# Designing an antibody Fv against the Vibrio ferric uptake regulation protein

Target, whose residues carry no prefix: MDPTILEQIERICAERGVRLTPQRRRVFELICSNRRASSAYELLEQLKESEPQAKPPTVYRALDFLLEQGFIHRVESNNSFITCCSFNTQQHFFQLLICDKCGDVVELEDETLISLLANNAEKHGFKLTNNVIETHGECQACCSETK

Starting Fv, with heavy (H:) and light (L:) chains each numbered sequentially: VH: QVQLQQSGPGLVKPSGTLSLTCAVSGALIDKDVWLSWVRQSPGRGLEWIGGIFIGAGPDYSPSLKSRVTMSVDQPKNQFSLHLTSVTAADTAVYYCARIGTLSEYWGQGTLVTVSS VL: DIQLTQSPSSLSVSVGDRVTITCRASQAIDDDLAWYQQKPGKAPKLLLYAANILRSGVPSRFSGSGSGTDFTLTISSLQPEDFATYYCQHYGDVSFFGGGTKVEIK

Modelled complex:
């Protein structure tokens, strides 16, 4: 994990005129520190360790903020959240490798794959505005267990 | 398209139980959404009644906690409100809501009148 | 226990007016405040969350400000579709709504 990620997020928030409140920062930190995609329920339970009075809307409003600012992605297949690889304002295209056994997620940005998908879309008259590919399987660790 | 459809009796006798059901279509009720009930009366405005995550205990408004029960029927994709020992003060329009990330959907509202 | 006090309880205004509605919390709630719009016979609609973040699809004439205990919803130039009742809501602790502010045609 890039150790300057929080500084980058704070800079972007300042540039956009929005606030990275302690609670929004904490939810982002939880998502970053989790090695796998985290659900809203899991994030609420973790948040309660430091904020025992936290309620589900607290987490949903923080997630809404983080999603709208482009700091996290939603993994659509299981309604969980991971951090973005990059926080630039350009379109963000990536592939997710999701382990069905342990929930580990690997995020990939491959320029060749991105170009291929864009070209295929143009052949069918589509203009891509967003492209997230969710690929399911078993990670190396889980494959070793089932020998 | 996500829709919340409310059902239940619009007339309840004093000391009886108010029971309402909210059916969700176009999205699933899972452990990652907040299911809530809110009521509205002319003299009191909007009043949050309670909410529930699947797999976590419900959370109720302190003023109603002794009389309210919420439940989820996940197979039917429905959730329900029960309010006991009702009085005329419980006459209101009742709304259900489903709150998730970048999503918030409300039912159409049900007027429940407490009267003999 | 957090109480939200909205003022005024009603406003009589004309199209094009700048409208300001206040919400005061009985204790500090950081930015954990939402604003809802409700038209007669309809469910409330979320306009803003986190005190000043507009929901997607909400017109830019709506804005919010404040933190801690004092919050403001502003409509910079009122449109005919903005005549409604507005509610603030605290969502970071026990969920409470303010008493509402009815915005009416003068």
């Amino acid at each position: 994990m890039d150790p300057t990620i929080l500084e980058q997020i704070e800079r972007i928030c300042a540039e956009r005129g929005v606030r990275l409140t302690p609670q929004r920062r904490r939810v982002f930190e939880l998502i970053c520190s989790n090695r796998r995609a985290s659900s809203a329920y899991e994030l609420l339970e973790q948040l309660k360790e430091s904020e025992p009075q936290a309620k589900p809307p607290t987490v949903y409003r923080a997630l809404d903020f983080l999603l709208e600012q482009g700091f996290i992605h939603r993994v659509e297949s299981n309604n969980s959240f991971i951090t973005c690889c990059s926080f630039n304002t350009q379109q963000h295209f990536f592939q997710l490798l999701i382990c069905d056994k342990c929930g580990d997620v690997v995020e990939l940005e491959d320029e060749t794959l991105i170009s291929l998908l864009a070209n295929n879309a143009e052949k069918h008259g589509f203009k891509l505005t967003n492209n997230v590919i969710e690929t399911h399987g078993e990670c190396q660790a889980c494959c070793s267990e089932t020998k | 398209q996500v829709q919340l459809q409310q059902s239940g009796p619009g007339l309840v006798k004093p000391s009886g139980t108010l029971s309402l059901t909210c059916a969700v279509s176009g999205a699933l009720i899972d452990k990652d959404v907040w299911l809530s009930w809110v009521r509205q009366s002319p003299g009191r405005g909007l009043e949050w009644i309670g909410g529930i995550f699947i797999g976590a205990g419900p959370d109720y408004s302190p003023s109603l906690k002794s009389r309210v029960t919420m439940s989820v029927d996940q197979p039917k994709n429905q959730f329900s409100l029960h309010l006991t020992s009702v009085t005329a003060a419980d006459t209101a329009v009742y709304y259900c809501a489903r709150i998730g990330t970048l999503s918030e959907y409300w039912g159409q509202g049900t007027l429940v009148t407490v009267s003999s | 226990d957090i109480q939200l006090t909205q003022s005024p309880s009603s406003l009589s205004v004309s199209v094009g007016d700048r409208v300001t509605i206040t919400c005061r919390a009985s204790q500090a709630i950081d930015d954990d405040l939402a604003w809802y719009q409700q038209k007669p016979g309809k469910a409330p609609k979320l306009l803003l969350y986190a005190a000043n973040i507009l929901r997607s699809g909400v017109p830019s004439r709506f804005s919010g400000s404040g933190s801690g205990t004092d919050f403001t919803l502003t409509i910079s130039s009122l449109q005919p579709e903005d005549f409604a009742t507005y509610y603030c809501q605290h969502y970071g602790d026990v969920s409470f709504f303010g008493g509402g502010t009815k915005v009416e045609i003068k």

All structures and binding effects here are model predictions, and experiments might show otherwise.

## Candidate 1

Is a gain, a loss or no change predicted from replacing L:Gly92 with Phe? A gain, making this the running best.

In CDR-L3, glycine offers only a backbone hydrogen bond to Thr58. Phenylalanine keeps it and rests against Gln23 and Thr58. Covering this surface probably outweighs the loss of H:Thr101's backbone bond to Arg74.

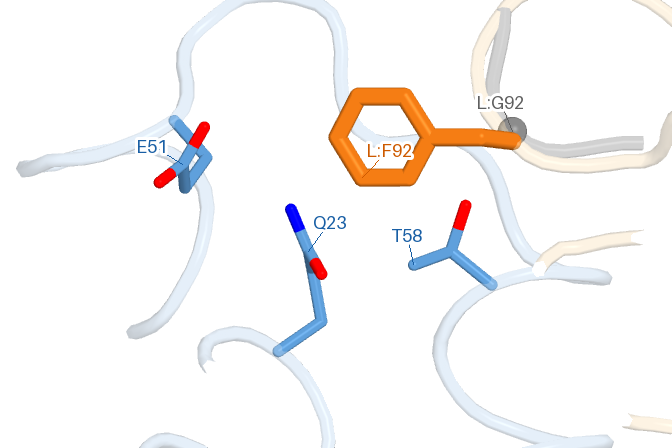
L:Gly92 to Phe near Gln23 and Thr58, with the old side chain gray, the new one orange and target residues blue. Dashes in these pictures mark polar contacts in a single prediction; the text goes by what most predictions agree on, which may be fewer bonds.

## Candidate 2

Does changing H:Asp59 to Thr leave predicted affinity intact? No, it drops, so the aspartate stays.

This CDR-H2 aspartate lies against Lys55 and forms a salt bridge with it. Short, neutral threonine only grazes the lysine, and the missing charge pair likely explains the drop.

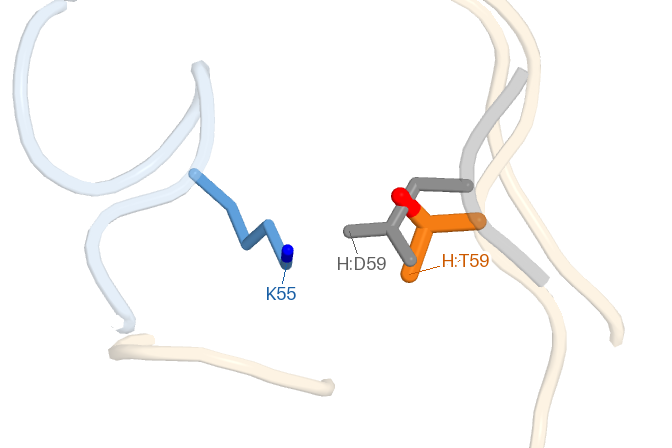
H:Asp59 to Thr beside Lys55.

## Candidate 3

Could H:Thr101 to Val give a tighter hold on the target? Yes, the modelled hold is tighter, and this becomes the running best.

In CDR-H3, threonine sits among Tyr60, Leu63, Leu67 and Phe81 and hydrogen-bonds to Arg74. Valine gives up Leu67 and that bond, but leans on Arg74 and restores the backbone bond to it. Exchanging a hydroxyl for a methyl plausibly suits this largely hydrophobic pocket.

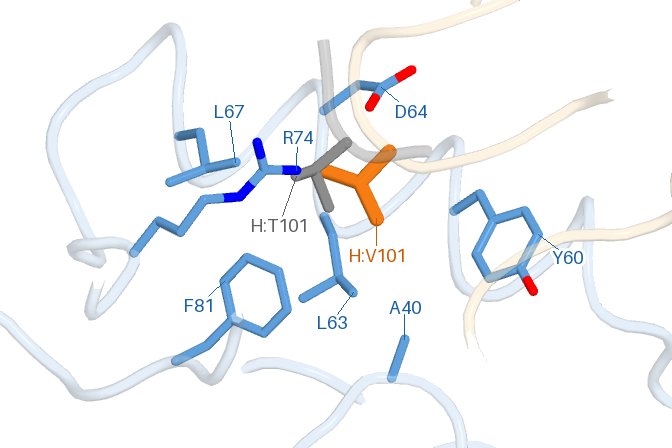
H:Thr101 to Val amid Tyr60, Leu63, Arg74 and Phe81.

## Candidate 4

With H:Asp32 changed to Glu, would the complex be more or less stable? About equally stable, by prediction, so the running best stands.

Both residues bond to Tyr60 through the CDR-H1 backbone. The longer glutamate adds hydrogen bonds to Ser39 and the backbone of Ala40 and Tyr41. The cost of shedding water from its charge may cancel their benefit.

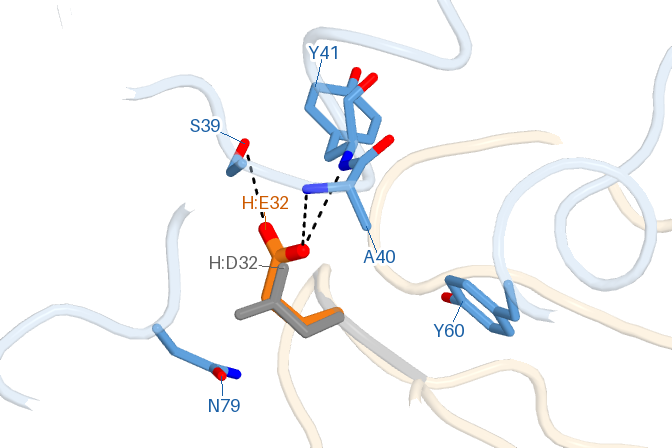
H:Asp32 to Glu with Ser39, Ala40, Tyr41 and Tyr60.

## Candidate 5

If H:Asp32 to Gly, L:Asp30 to Asn and L:Asp31 to Tyr were the only differences from the running best, would binding remain the same? No, it is predicted to fall sharply, and the candidate is dropped.

H:Gly32 keeps the backbone bond to Tyr60, and L:30 is peripheral with either residue. In CDR-L1, L:Tyr31 touches Thr21 and hydrogen-bonds to Arg19, but forfeits the salt bridges to Arg19 and Arg24. That loss is the likeliest cause, though it is not tested alone.

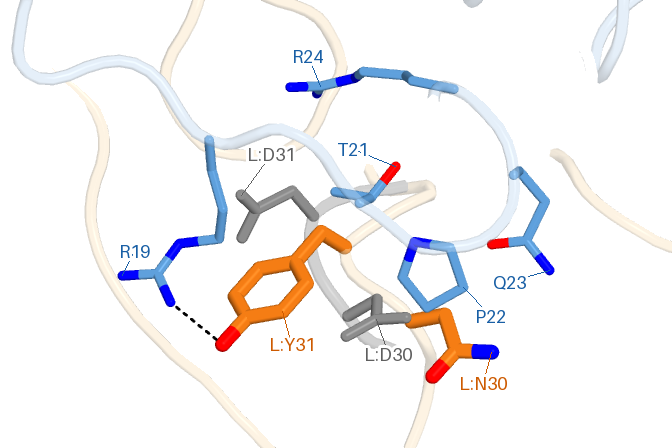
L:Asp31 to Tyr and L:Asp30 to Asn near Arg19, Thr21, Gln23 and Arg24.

## Candidate 6

Gain, loss or no change from H:Val101 to Tyr? A large predicted loss, so valine stays.

Tyrosine contacts Tyr60, Leu67 and Arg74, hydrogen-bonding to the last, but loses valine's contacts with Leu63 and Phe81 and its backbone bond to Arg74. The ring seems too bulky to settle into the pocket.

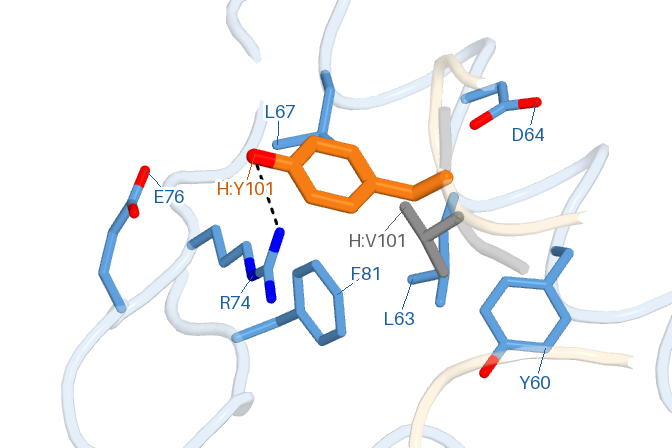
H:Val101 to Tyr among Tyr60, Leu63, Leu67, Arg74 and Phe81.

## Candidate 7

Does affinity survive H:Lys31 to Phe, H:Val101 to Asn and L:Tyr49 to Ser? No, predicted affinity plunges, and none is kept.

No reliable bound structure emerges, so only the old contacts offer clues. H:Lys31 rests on Tyr41, H:Val101 occupies the hydrophobic pocket, and the framework residue L:Tyr49 spans Arg61, Asp64, Phe65 and Glu68. Polar asparagine and small serine are probably poor substitutes, but their effects cannot be separated.

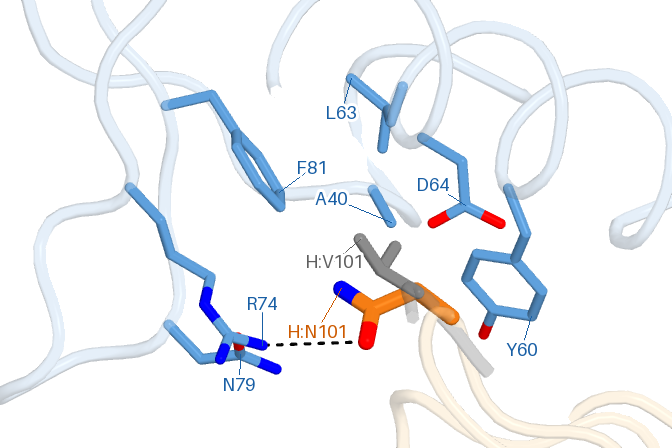
H:Val101 to Asn with Tyr60, Leu63, Arg74 and Phe81.

## Candidate 8

Could L:Asn52 to Gly tighten the hold? No, the computed hold stays similar, and the asparagine is retained.

This CDR-L2 residue only brushes Gly17, while glycine makes no lasting contact. There appears to be little to lose at this edge.

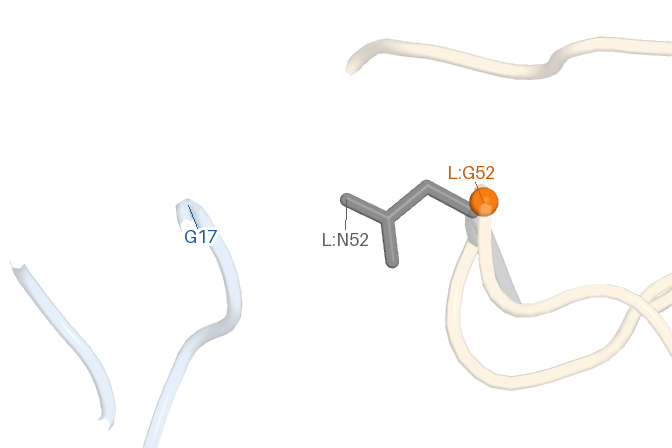
L:Asn52 to Gly near Gly17.

## Candidate 9

Would H:Gly100 to Asp make the complex more or less stable? Less stable in the model, so glycine stays.

Glycine sits lightly by Tyr60 and Asp64. Aspartate gains a salt bridge to Arg74 and a hydrogen bond to Asn79, but H:Val33 loses its backbone bond to Tyr60 and H:Val101 no longer leans on Arg74. Fitting a side chain into this part of CDR-H3 may displace useful neighbours.

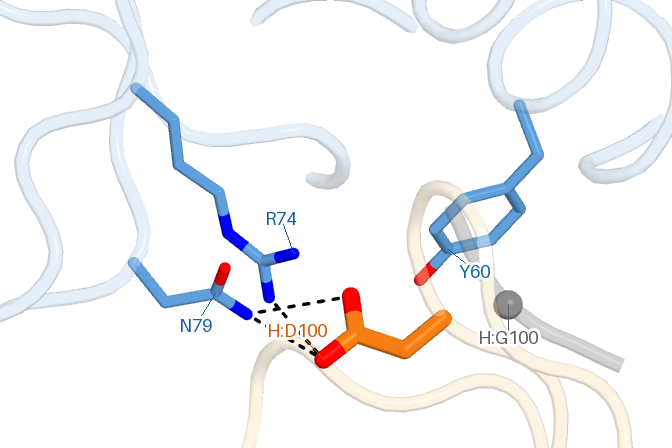
H:Gly100 to Asp with Tyr60, Arg74 and Asn79.

## Candidate 10

If L:Phe92 to Asn were the only difference from the running best, would binding remain the same? Yes, roughly, as predicted, and phenylalanine is carried forward.

Asparagine hydrogen-bonds to Gln23 and Thr58 where the ring rested against them, and the backbone bond persists. Engaging these residues, which glycine cannot do with a side chain, seems to matter more than aromatic character.

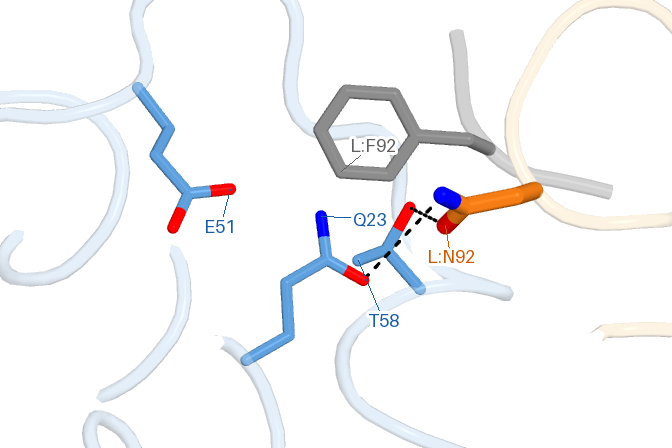
L:Phe92 to Asn beside Gln23 and Thr58.

## Candidate 11

Gain, loss or no change from H:Asp32 to Ile, H:Asp59 to Gly and H:Gly100 to Tyr? A large computed loss, and all are discarded.

The model finds no dependable binding arrangement. H:Gly59 cannot pair with Lys55, H:Tyr100 may crowd its neighbours, and H:Ile32 puts a hydrocarbon near polar groups. Any of these could contribute.

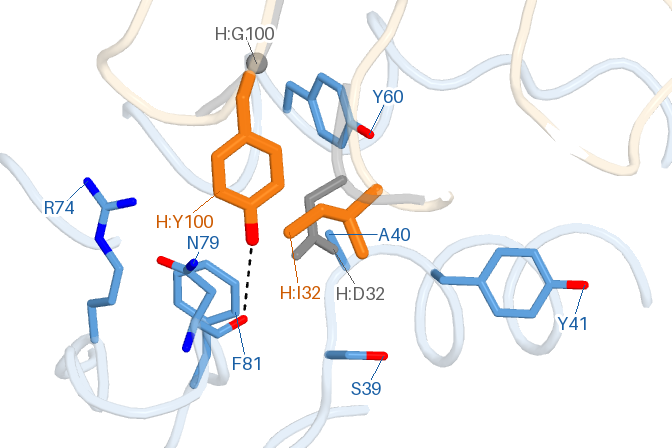
H:Asp32 to Ile and H:Gly100 to Tyr near Ser39, Tyr60 and Arg74.

## Candidate 12

Do H:Lys31 to Ser, H:Asp59 to Thr and L:Ala50 to Leu leave affinity intact? No, expected affinity falls steeply, and the running best is unchanged.

H:Ser31 still touches Tyr41, while H:Thr59 again forfeits the Lys55 salt bridge. L:Leu50 presses on Arg24 and Phe65, where alanine merely grazed Arg24, and L:Phe92 lifts off Gln23 and Thr58. Threonine alone gave a smaller predicted loss, so the other replacements probably add harm, perhaps through crowding by leucine.

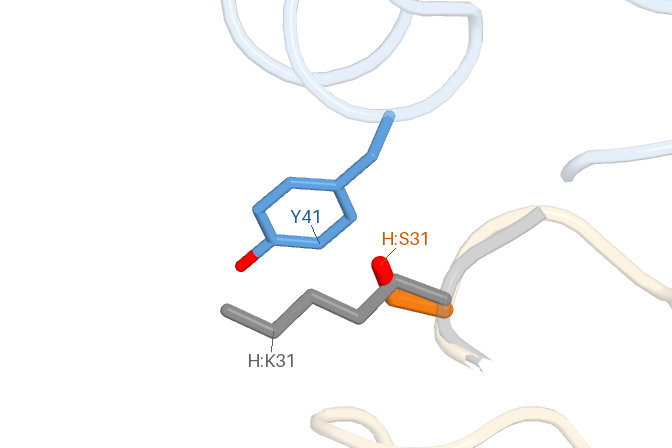
H:Lys31 to Ser beside Tyr41.

## Candidate 13

Could H:Lys31 to Phe, H:Trp34 to Tyr and H:Val101 to Gln give a tighter hold? No, a far looser one is predicted, and none is adopted.

The bound geometry is too uncertain to show new contacts. The replacements alter the residue against Tyr41, shrink the ring over Pro56 and Pro57, and put an amide in the hydrophobic pocket. Which matters most is unresolved.

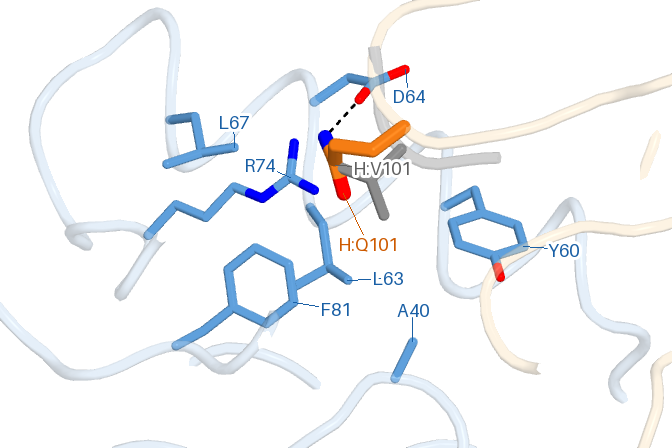
H:Val101 to Gln with Tyr60, Leu63, Arg74 and Phe81.

## Candidate 14

With H:Asp32 to Glu, H:Phe53 to Gln and L:Asp93 to His, would the complex be more or less stable? More stable, by prediction, making this the running best.

H:Glu32 again bonds to Ser39, Ala40 and Tyr41, and now also lies against Tyr41. H:Gln53 keeps phenylalanine's contacts with Tyr41 and Pro56 but loses Leu44. L:His93 settles against the target's Gln53, which aspartate hardly reached. Glutamate alone made little difference, so the gain presumably needs at least one of the other replacements.

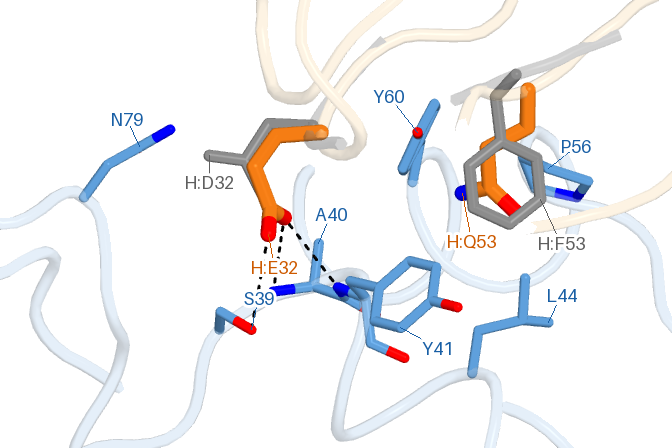
H:Asp32 to Glu and H:Phe53 to Gln around Ser39, Tyr41, Leu44 and Pro56.

## Candidate 15

If only H:Glu32 to Gln, H:Gly100 to Ser and L:Asp30 to Tyr differed from the running best, would binding remain the same? No, it is predicted to decrease, and they are set aside.

H:Gln32 keeps the bonds to Ala40 and Tyr60 but loses Ser39 and Tyr41. H:Ser100 adds no firm contact, and L:Tyr30 trades Thr21 for Pro22 and Gln23. The thinner hydrogen-bond network may contribute, but no replacement is isolated.

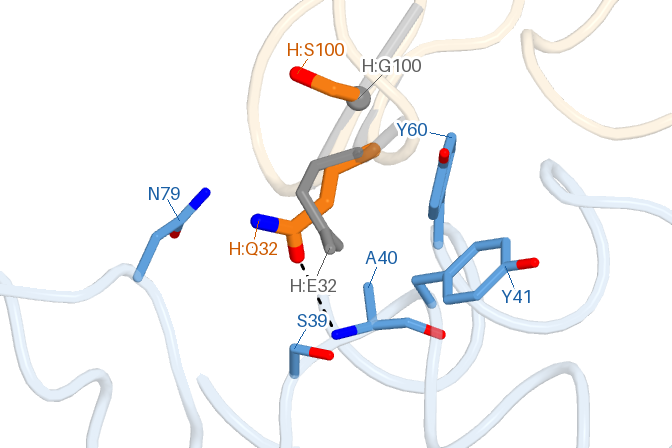
H:Glu32 to Gln and H:Gly100 to Ser near Ser39, Ala40, Tyr41 and Tyr60.

## What this target wants from a binder

The overall best is candidate 14, predicted to bind far better than the starting Fv. It carries H:Glu32, H:Gln53, H:Val101, L:Phe92 and L:His93.

Final sequence: VH: QVQLQQSGPGLVKPSGTLSLTCAVSGALIDKEVWLSWVRQSPGRGLEWIGGIQIGAGPDYSPSLKSRVTMSVDQPKNQFSLHLTSVTAADTAVYYCARIGVLSEYWGQGTLVTVSS VL: DIQLTQSPSSLSVSVGDRVTITCRASQAIDDDLAWYQQKPGKAPKLLLYAANILRSGVPSRFSGSGSGTDFTLTISSLQPEDFATYYCQHYFHVSFFGGGTKVEIK

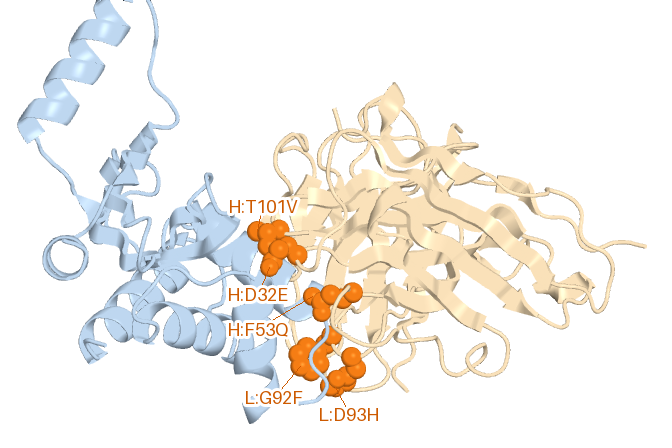
The final complex, with the target pale blue, the binder pale orange and side chains that differ from the start as orange spheres.

The predictions favor a compact hydrophobic residue at H:101, against Tyr60, Leu63 and Phe81, and a side chain at L:92, aromatic or amide, that reaches Gln23 and Thr58. They favor an acid at H:59 for Lys55 and, less certainly, at L:31 for Arg19 and Arg24. H:Glu32, H:Gln53 and L:His93 are favored as a set.

The modelled interface also rests on H:Trp34 over Pro56 and Pro57, H:Leu102 and L:Tyr49 along the helix bearing Asp64 and Glu68, and the charge pairs of H:Glu104 with Arg61 and L:Arg55 with Asp64. None of these is tested alone.

The predictions argue against bulk at H:101, removing the acids that face basic target residues, and replacing H:Gly100, where even a new salt bridge comes at the expense of neighbouring contacts.